# Mutating an antibody Fv against a Pseudoalteromonas DUF3019 domain-containing protein

Target (residues written without a prefix): MCFRLALALIGTTVFPSASLAQQTTPPTHALLATPNTCVALRQGRTCYSDIELQWQVANDAAYCIREQTKQQPLHCWQGQRQGYIIVDFASPKAVRFELFPRASGETIADTEVRVQWVYTNGQKKRRWRLF

Starting Fv (heavy chain H:, light chain L:, each numbered sequentially): VH: QVQLVQSGAEVKKPGSSVKVSCKASGGSFSKRYVSWVRQAPGQGLEWMGRILPYLGLANYAQKFQGRVTITADKSTSTAYMELSSLRSEDTAVYYCARLKLRIDSGGSFYYLGVWGQGTAVTVSS VL: DIQMTQSPSSLSASVGDRVTITCRASQSIDNDLSWYQQKPGKAPKLLIYAASTLQSGVPSRFSGSGSGTDFTLTITSLQPEDFATYYCQQYYNEPWTFGQGTKVEIK

Predicted starting complex, target first:
């Protein structure tokens, strides 16, 4: 039916400035960590942060989020196309999170929380002072 | 920093219902799980279920399915547990606890990190 | 449901003693196990998660070990404040279940 194609074309008239996110189809699946960086005092130290994991999914199927190295998912849901959960991050190194449909188990989006240090090789980094 | 404050003790008759409240102060309420655990006098701990308030969706232990309802009110940062068709064996202290979803280099782990003070519920025969 | 069986149900020990409490799962739970301490009239307090990871602020005399089905909580030098009941808890599958508890009495 031609009418549904016409509605899609109208949507493109609203997106002159957003050449990437709006000119491409909106991401049907997304996982975002906020913050995506945890800052520790010294290299090798455990970094502690509350991390908000935000998801978007295309349909009302069942989905899960897992930490990359763990088989059991940390959060699963169904029928919610977007949402949030807070996790308590405590790692000396970067951690990757994966979004996957429960049915397939195949990763469809991911995000990483990185760990950075104020002091590397005994020298202080200036980045933490911008806060 | 996060505190959970529960409603006061209650005495109930068999066949009635009880609704226990759990008010959170500090931290984010809606984006973290709240669990309910009970403890009968002189007995161990029994997990009843949990809710993620942002979604309003609860999961229940099968033993309580059909008798327990766990809800949350985001505007007041309050979770609720309602247990119906009360029996004498439902006499217990009822705890709410905030589930911590810990992520470290070894993976993801759950634990009940912050507990309410408990609510004594007595079901008199 | 995964059943958690603690041993012993109670014990008496002297200050300075090494105390060992065991917890057995009815199926493998990898390392998805926590230990809690509960004193009379108080809510439980987390000691250990992930079988062996000590919670911040918990004295180093507490330690946990094990994986799969067999787990151990050890107190290497029992103190008067360690008089309490101890619970293991699995979080591998819902419903999350607790052991029946081990009461430690100081004598």
């Amino acid at each position: 039916m031609c009418f549904r194609l016409a509605l899609a074309l109208i949507g493109t008239t609203v997106f002159p400035s957003a050449s990437l996110a709006q000119q491409t189809t909106p991401p049907t699946h997304a996982l975002l960590a906020t913050p995506n960086t945890c800052v520790a005092l010294r290299q090798g130290r455990t970094c502690y942060s509350d991390i908000e994991l935000q998801w978007q999914v295309a349909n009302d199927a069942a989905y899960c989020i897992r930490e990359q190295t763990k088989q059991q998912p940390l959060h699963c849901w169904q029928g919610q196309r977007q949402g949030y959960i807070i996790v308590d991050f405590a790692s000396p190194k970067a951690v990757r999170f994966e979004l996957f449909p429960r049915a397939s188990g195949e990763t469809i989006a991911d995000t990483e929380v990185r760990v950075q240090w104020v002091y590397t090789n005994g020298q202080k980094k200036r980045r933490w002072r911008l806060f | 920093q996060v505190q959970l404050v529960q409603s006061g003790a209650e005495v109930k008759k068999p066949g009635s219902s009880v609704k226990v409240s759990c008010k959170a102060s500090g931290g984010s309420f809606s984006k973290r799980y709240v669990s309910w655990v009970r403890q009968a006098p002189g007995q161990g701990l029994e997990w009843m279920g949990r809710i993620l308030p942002y979604l309003g969706l609860a999961n229940y232990a099968q033993k309580f399915q059909g008798r327990v309802t766990i809800t949350a009110d985001k505007s007041t940062s309050t979770a609720y547990m309602e247990l119906s068709s009360l029996r004498s064996e439902d006499t217990a202290v009822y705890y709410c606890a905030r589930l911590k979803l810990r992520i470290d280099s070894g993976g993801s782990f759950y634990y009940l990190g912050v507990w309410g003070q408990g609510t004594a519920v007595t079901v008199s025969s | 449901d995964i059943q958690m069986t603690q041993s012993p149900s109670s014990l008496s020990a002297s200050v300075g003693d090494r105390v060992t409490i065991t917890c057995r799962a009815s199926q493998s739970i990898d390392n998805d196990l926590s230990w809690y301490q509960q004193k009379p009239g108080k809510a439980p307090k987390l000691l250990i998660y992930a079988a062996s990871t000590l919670q911040s602020g918990v004295p180093s005399r507490f330690s946990g070990s094990g994986s799969g089905t067999d787990f151990t909580l050890t107190i290497t030098s029992l103190q008067p404040e360690d008089f309490a009941t101890y619970y293991c808890q699995q979080y591998y599958n819902e419903p999350w279940t607790f052991g029946q508890g081990t009461k430690v009495e100081i004598k």

All structures and binding effects described here were predicted by computation, not measured in a laboratory.

## CDR-H1 and neighbouring loops

The predicted outcome of H:Y33->D with H:F109->Y was a loss of binding relative to the starting design, the first incumbent. H:Y33 had hydrogen-bonded to the target's H75 and packed against I85, whereas H:F109 had only grazed K70. The mutant could not be placed reliably on the target, and the two effects could not be separated.

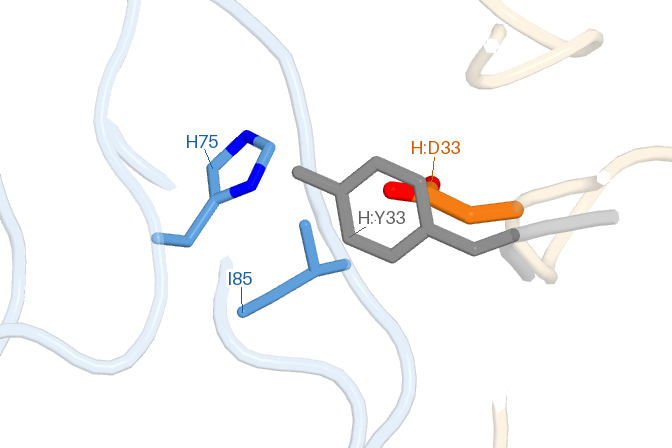
H:Y33->D beside H75 and I85, with the old side chain gray, the new one orange and target residues blue. Each close-up shows one of several predicted models, with close polar atoms joined by dashes; the discussion ignores those that don't recur across predictions.

H:K31->N weakened predicted binding. The lysine had formed a salt bridge with E52, rested against Y84 and I86, and shared a backbone hydrogen bond with I86. No dependable pose emerged, but the shorter, neutral asparagine could not form a salt bridge, a likely reason for the loss.

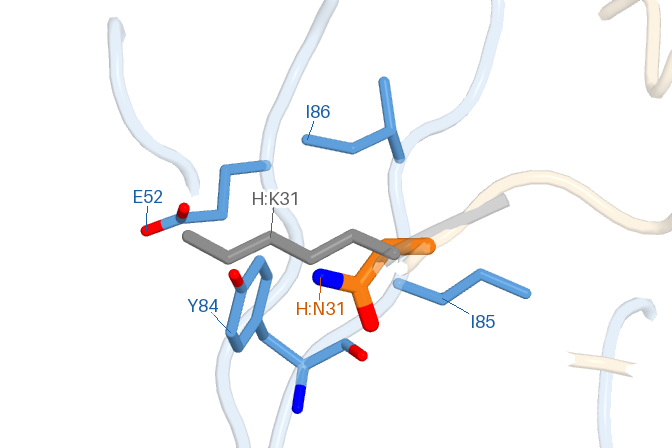
H:K31->N with target residues E52, Y84, I85 and I86.

After H:L52->M and H:F109->V, the binder showed lower predicted affinity than the incumbent. H:L52 had merely brushed H75 and Y84, as H:F109 had K70. With the mutant's placement uncertain, these marginal contacts did not explain the result.

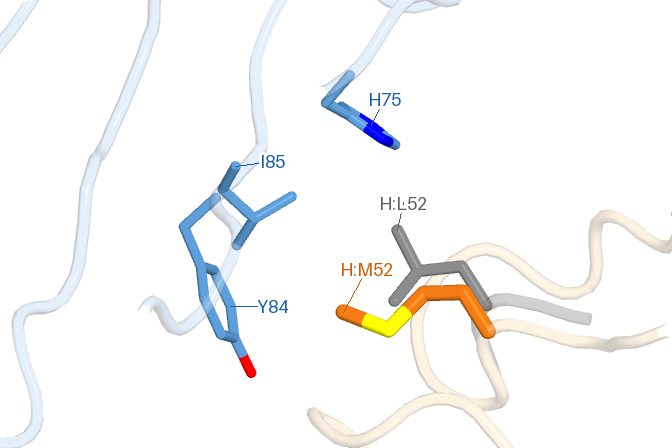
H:L52->M near target residues H75, Y84 and I85.

Set against the incumbent, the H:Y33->H mutant was predicted to bind more weakly. Its position on the target was unresolved. Although aromatic and able to hydrogen-bond, histidine may have been too short to reach H75 while covering I85 as tyrosine had.

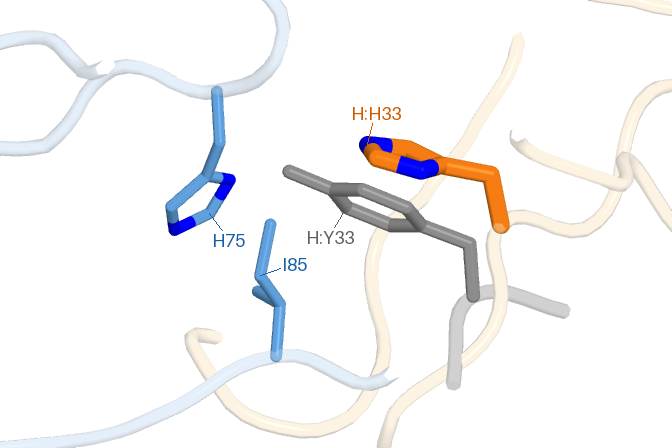
H:Y33->H with target residues H75 and I85.

## The target's I85–A90 strand and K70 loop

Together, H:L52->Y and H:L101->D pushed predicted binding sharply downward. H:L101, in CDR-H3, had lain against L74 and V87 while its backbone bonded to that of D88. Aspartate would plausibly suit neither the hydrophobic pair nor the acidic neighbour, but the mutant gave no trustworthy pose, and the tyrosine may also have contributed.

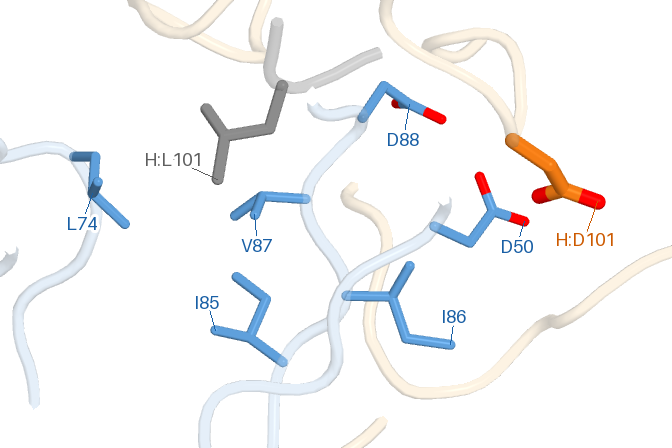
H:L101->D near target residues L74, V87 and D88, with the mutant laid onto the incumbent's pose.

The binder carrying L:N31->W and L:D32->W underperformed the incumbent in modelled binding. In CDR-L1, L:D32 had formed a salt bridge with K70, which L:N31 scarcely reached. Losing that charge pair or adding two bulky rings could have been responsible, although the bound arrangement remained uncertain.

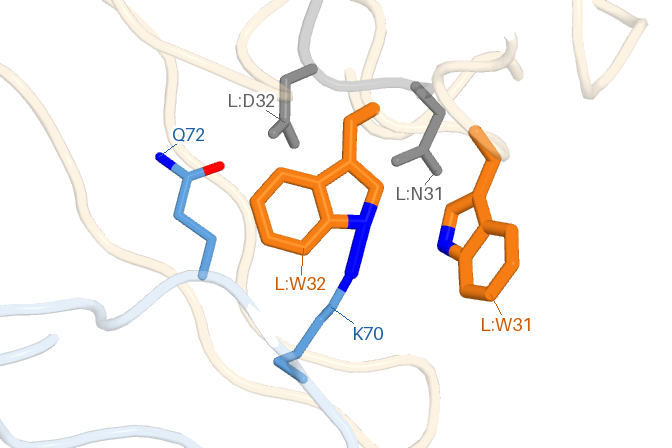
L:N31->W and L:D32->W beside target residues K70 and Q72.

For H:L52->F with H:L101->I, the predicted outcome was a large improvement in binding. In CDR-H2, H:F52 packed against H75 and I85, where leucine had made only glancing contacts. H:I101 traded L74 for I85, retained V87 and the backbone pairing with D88, and added another hydrogen bond to D88. Nearby, H:Y33 gained packing against H75, and H:R102 a hydrogen bond to the D88 backbone.

A flat ring and a β-branched side chain apparently fitted more closely around hydrophobic I85, though neither mutation could be credited alone. This mutant became the incumbent.

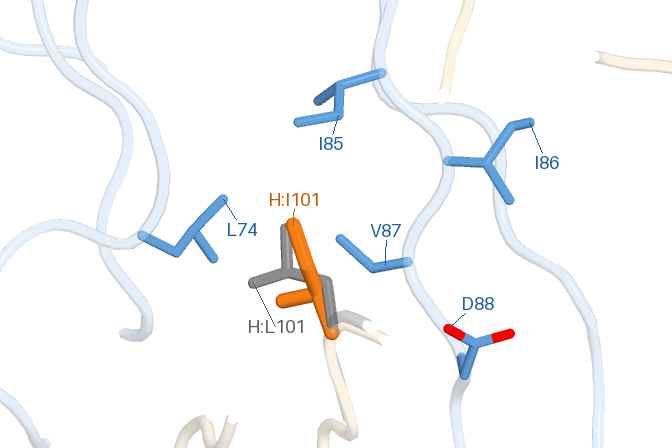
H:L101->I among target residues L74, I85, V87 and D88.

H:I103->P greatly weakened predicted binding. This CDR-H3 isoleucine had nestled among V87, F89, V95 and F97, making backbone hydrogen bonds with D88 and A90. No reliable pose was found, but proline lacks an amide hydrogen and constrains the chain, so it probably disrupted that pairing.

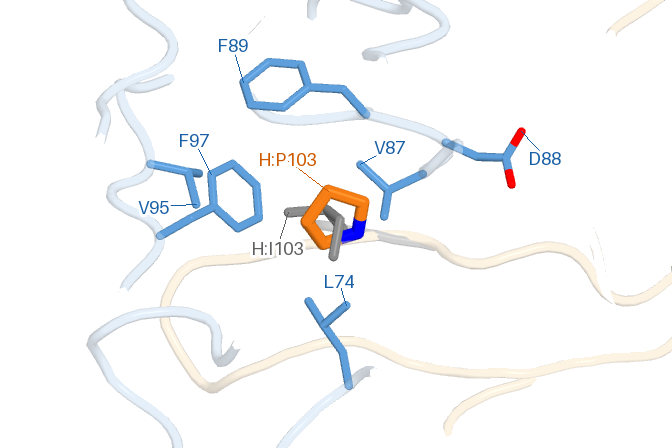
H:I103->P near target residues V87, D88, F89, V95 and F97, with the mutant laid onto the incumbent's pose.

After H:Y33->I, predicted affinity fell far below the incumbent's. Tyrosine had packed against both H75 and I85 while hydrogen-bonding to H75. The mutant could not be positioned with confidence, but the loss suggested that hydrophobicity alone could not replace the ring and hydroxyl.

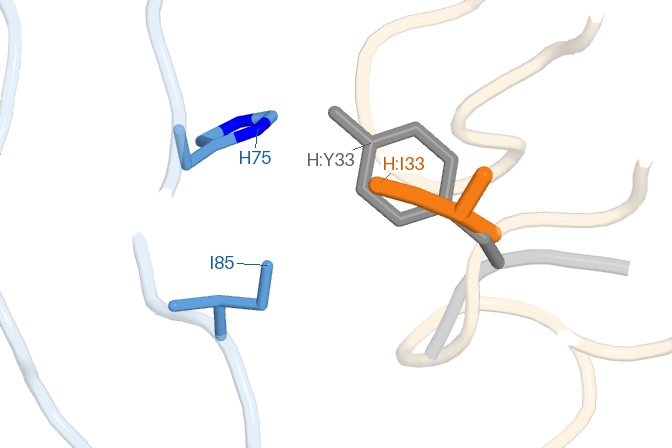
H:Y33->I beside target residues H75 and I85.

## CDR-H2 and the V95–F97 patch

Compared with the incumbent, the H:L57->T mutant was predicted to bind more tightly. Neither residue at this CDR-H2 position touched the target consistently, so contacts did not explain the gain. H:T57 joined H:F52 and H:I101 in the new incumbent.

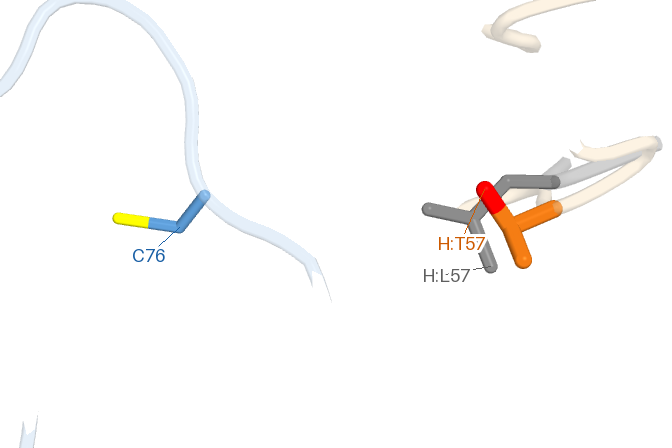
H:L57->T with target residue C76.

H:L55->D moved predicted binding essentially nowhere. Leucine had rested against W55, W77 and Q80, whereas aspartate kept only Q80. The contacts with the two target tryptophans therefore seemed dispensable, and the incumbent was retained.

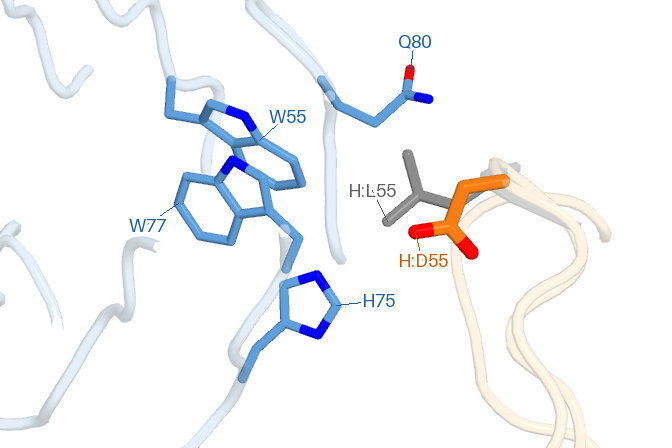
H:L55->D near target residues W55, W77 and Q80.

The binder carrying both H:L55->D and H:I103->V roughly matched the incumbent in computed binding. H:D55 again touched only Q80. H:V103 exchanged F89 for E67 but preserved V87, V95, F97 and the backbone bonds to D88 and A90. Elsewhere, hydrogen bonds formed from H:Y54 to Q82 and from H:S108 to E67, H:D104 met S91, and H:S108 left L74. Since H:L55->D alone had been neutral, valine appeared tolerable, probably because it kept the backbone pairing and most of the packing. Neither mutation was carried forward.

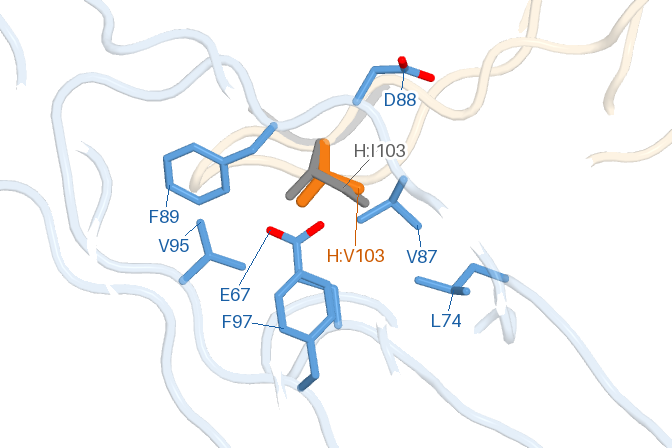
H:I103->V among target residues E67, V87, F89, V95 and F97.

## Around the target's K70 and H75

The predicted outcome of H:G107->P was a large loss of binding. This CDR-H3 glycine had only skimmed E67 and T69, and proline likewise skimmed K70, but the pose shifted. The H:K100 salt bridge with D88 disappeared, as did hydrogen bonds from H:R102 to D88 and H:S108 to K70. New contacts of H:Y54 with Q82 and H:I103 with E67 evidently did not compensate. Glycine may have allowed a loop shape that proline could not adopt.

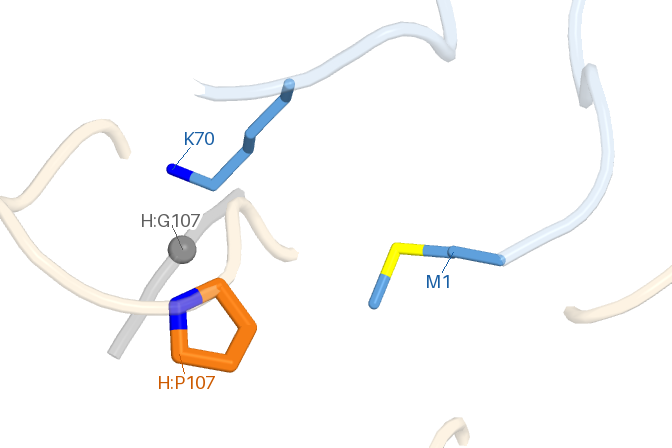
H:G107->P with target residues M1 and K70, with the incumbent laid onto the mutant's pose.

H:Y33->E severely weakened modelled binding. Glutamate hardly reached H75, giving up tyrosine's hydrogen bond and packing. H:K31 also lost its backbone bond with I86, while H:I101 lost I85 and one hydrogen bond to D88. The tyrosine thus seemed to support its neighbours' contacts as well as its own.

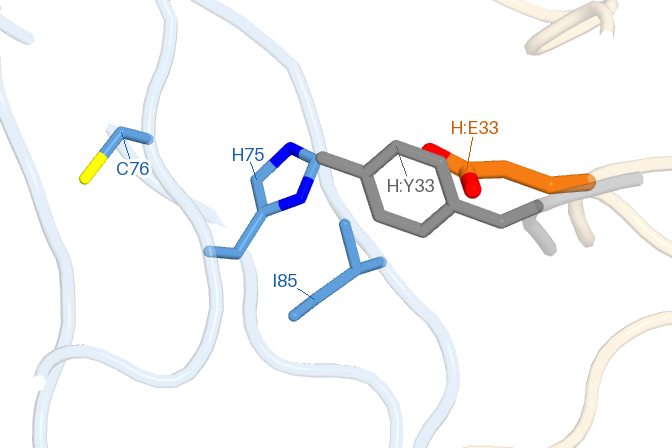
H:Y33->E beside target residues H75, C76 and I85.

## The interface as a whole

The best design combined H:L52->F, H:L57->T and H:L101->I. It was predicted to bind far better than the starting Fv, with moderate confidence in the modelled interface.

Final sequence: VH: QVQLVQSGAEVKKPGSSVKVSCKASGGSFSKRYVSWVRQAPGQGLEWMGRIFPYLGTANYAQKFQGRVTITADKSTSTAYMELSSLRSEDTAVYYCARLKIRIDSGGSFYYLGVWGQGTAVTVSS VL: DIQMTQSPSSLSASVGDRVTITCRASQSIDNDLSWYQQKPGKAPKLLIYAASTLQSGVPSRFSGSGSGTDFTLTITSLQPEDFATYYCQQYYNEPWTFGQGTKVEIK

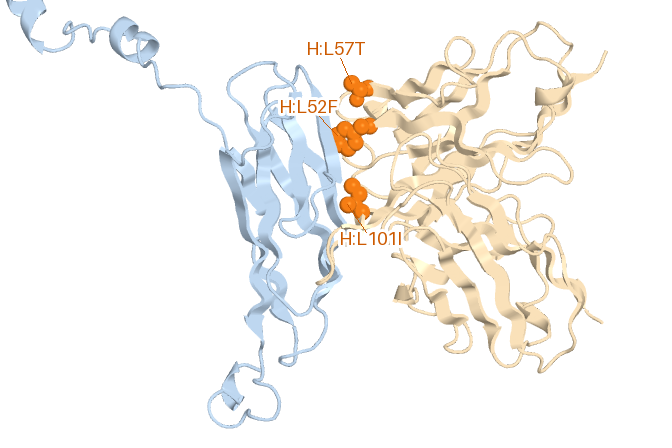
The final complex, with the target pale blue, the binder pale orange and the side chains from H:L52->F, H:L57->T and H:L101->I as orange spheres.

The predictions favored a CDR-H3 whose backbone paired with D88 and A90, carrying branched hydrophobic side chains: H:I101 against I85 and V87, and H:I103 or H:V103 against V87, V95 and F97. Over H75 and I85 they favored two aromatic rings, H:Y33, which no tested substitute matched, and H:F52, tested only alongside H:I101. They also preferred H:T57, for no evident structural reason, while H:L55 tolerated aspartate.

Complementary charges surrounded this core: H:K31 with E52, H:R32 with D50 and D88, H:K100 with D88, and L:D32 with K70, although only H:K31 was mutated in isolation. The predictions argued against replacing H:K31 or H:Y33 and against proline at H:I103 or H:G107. Less directly, through double mutants, they disfavored aspartate at heavy-chain position 101 and paired tryptophans beside K70.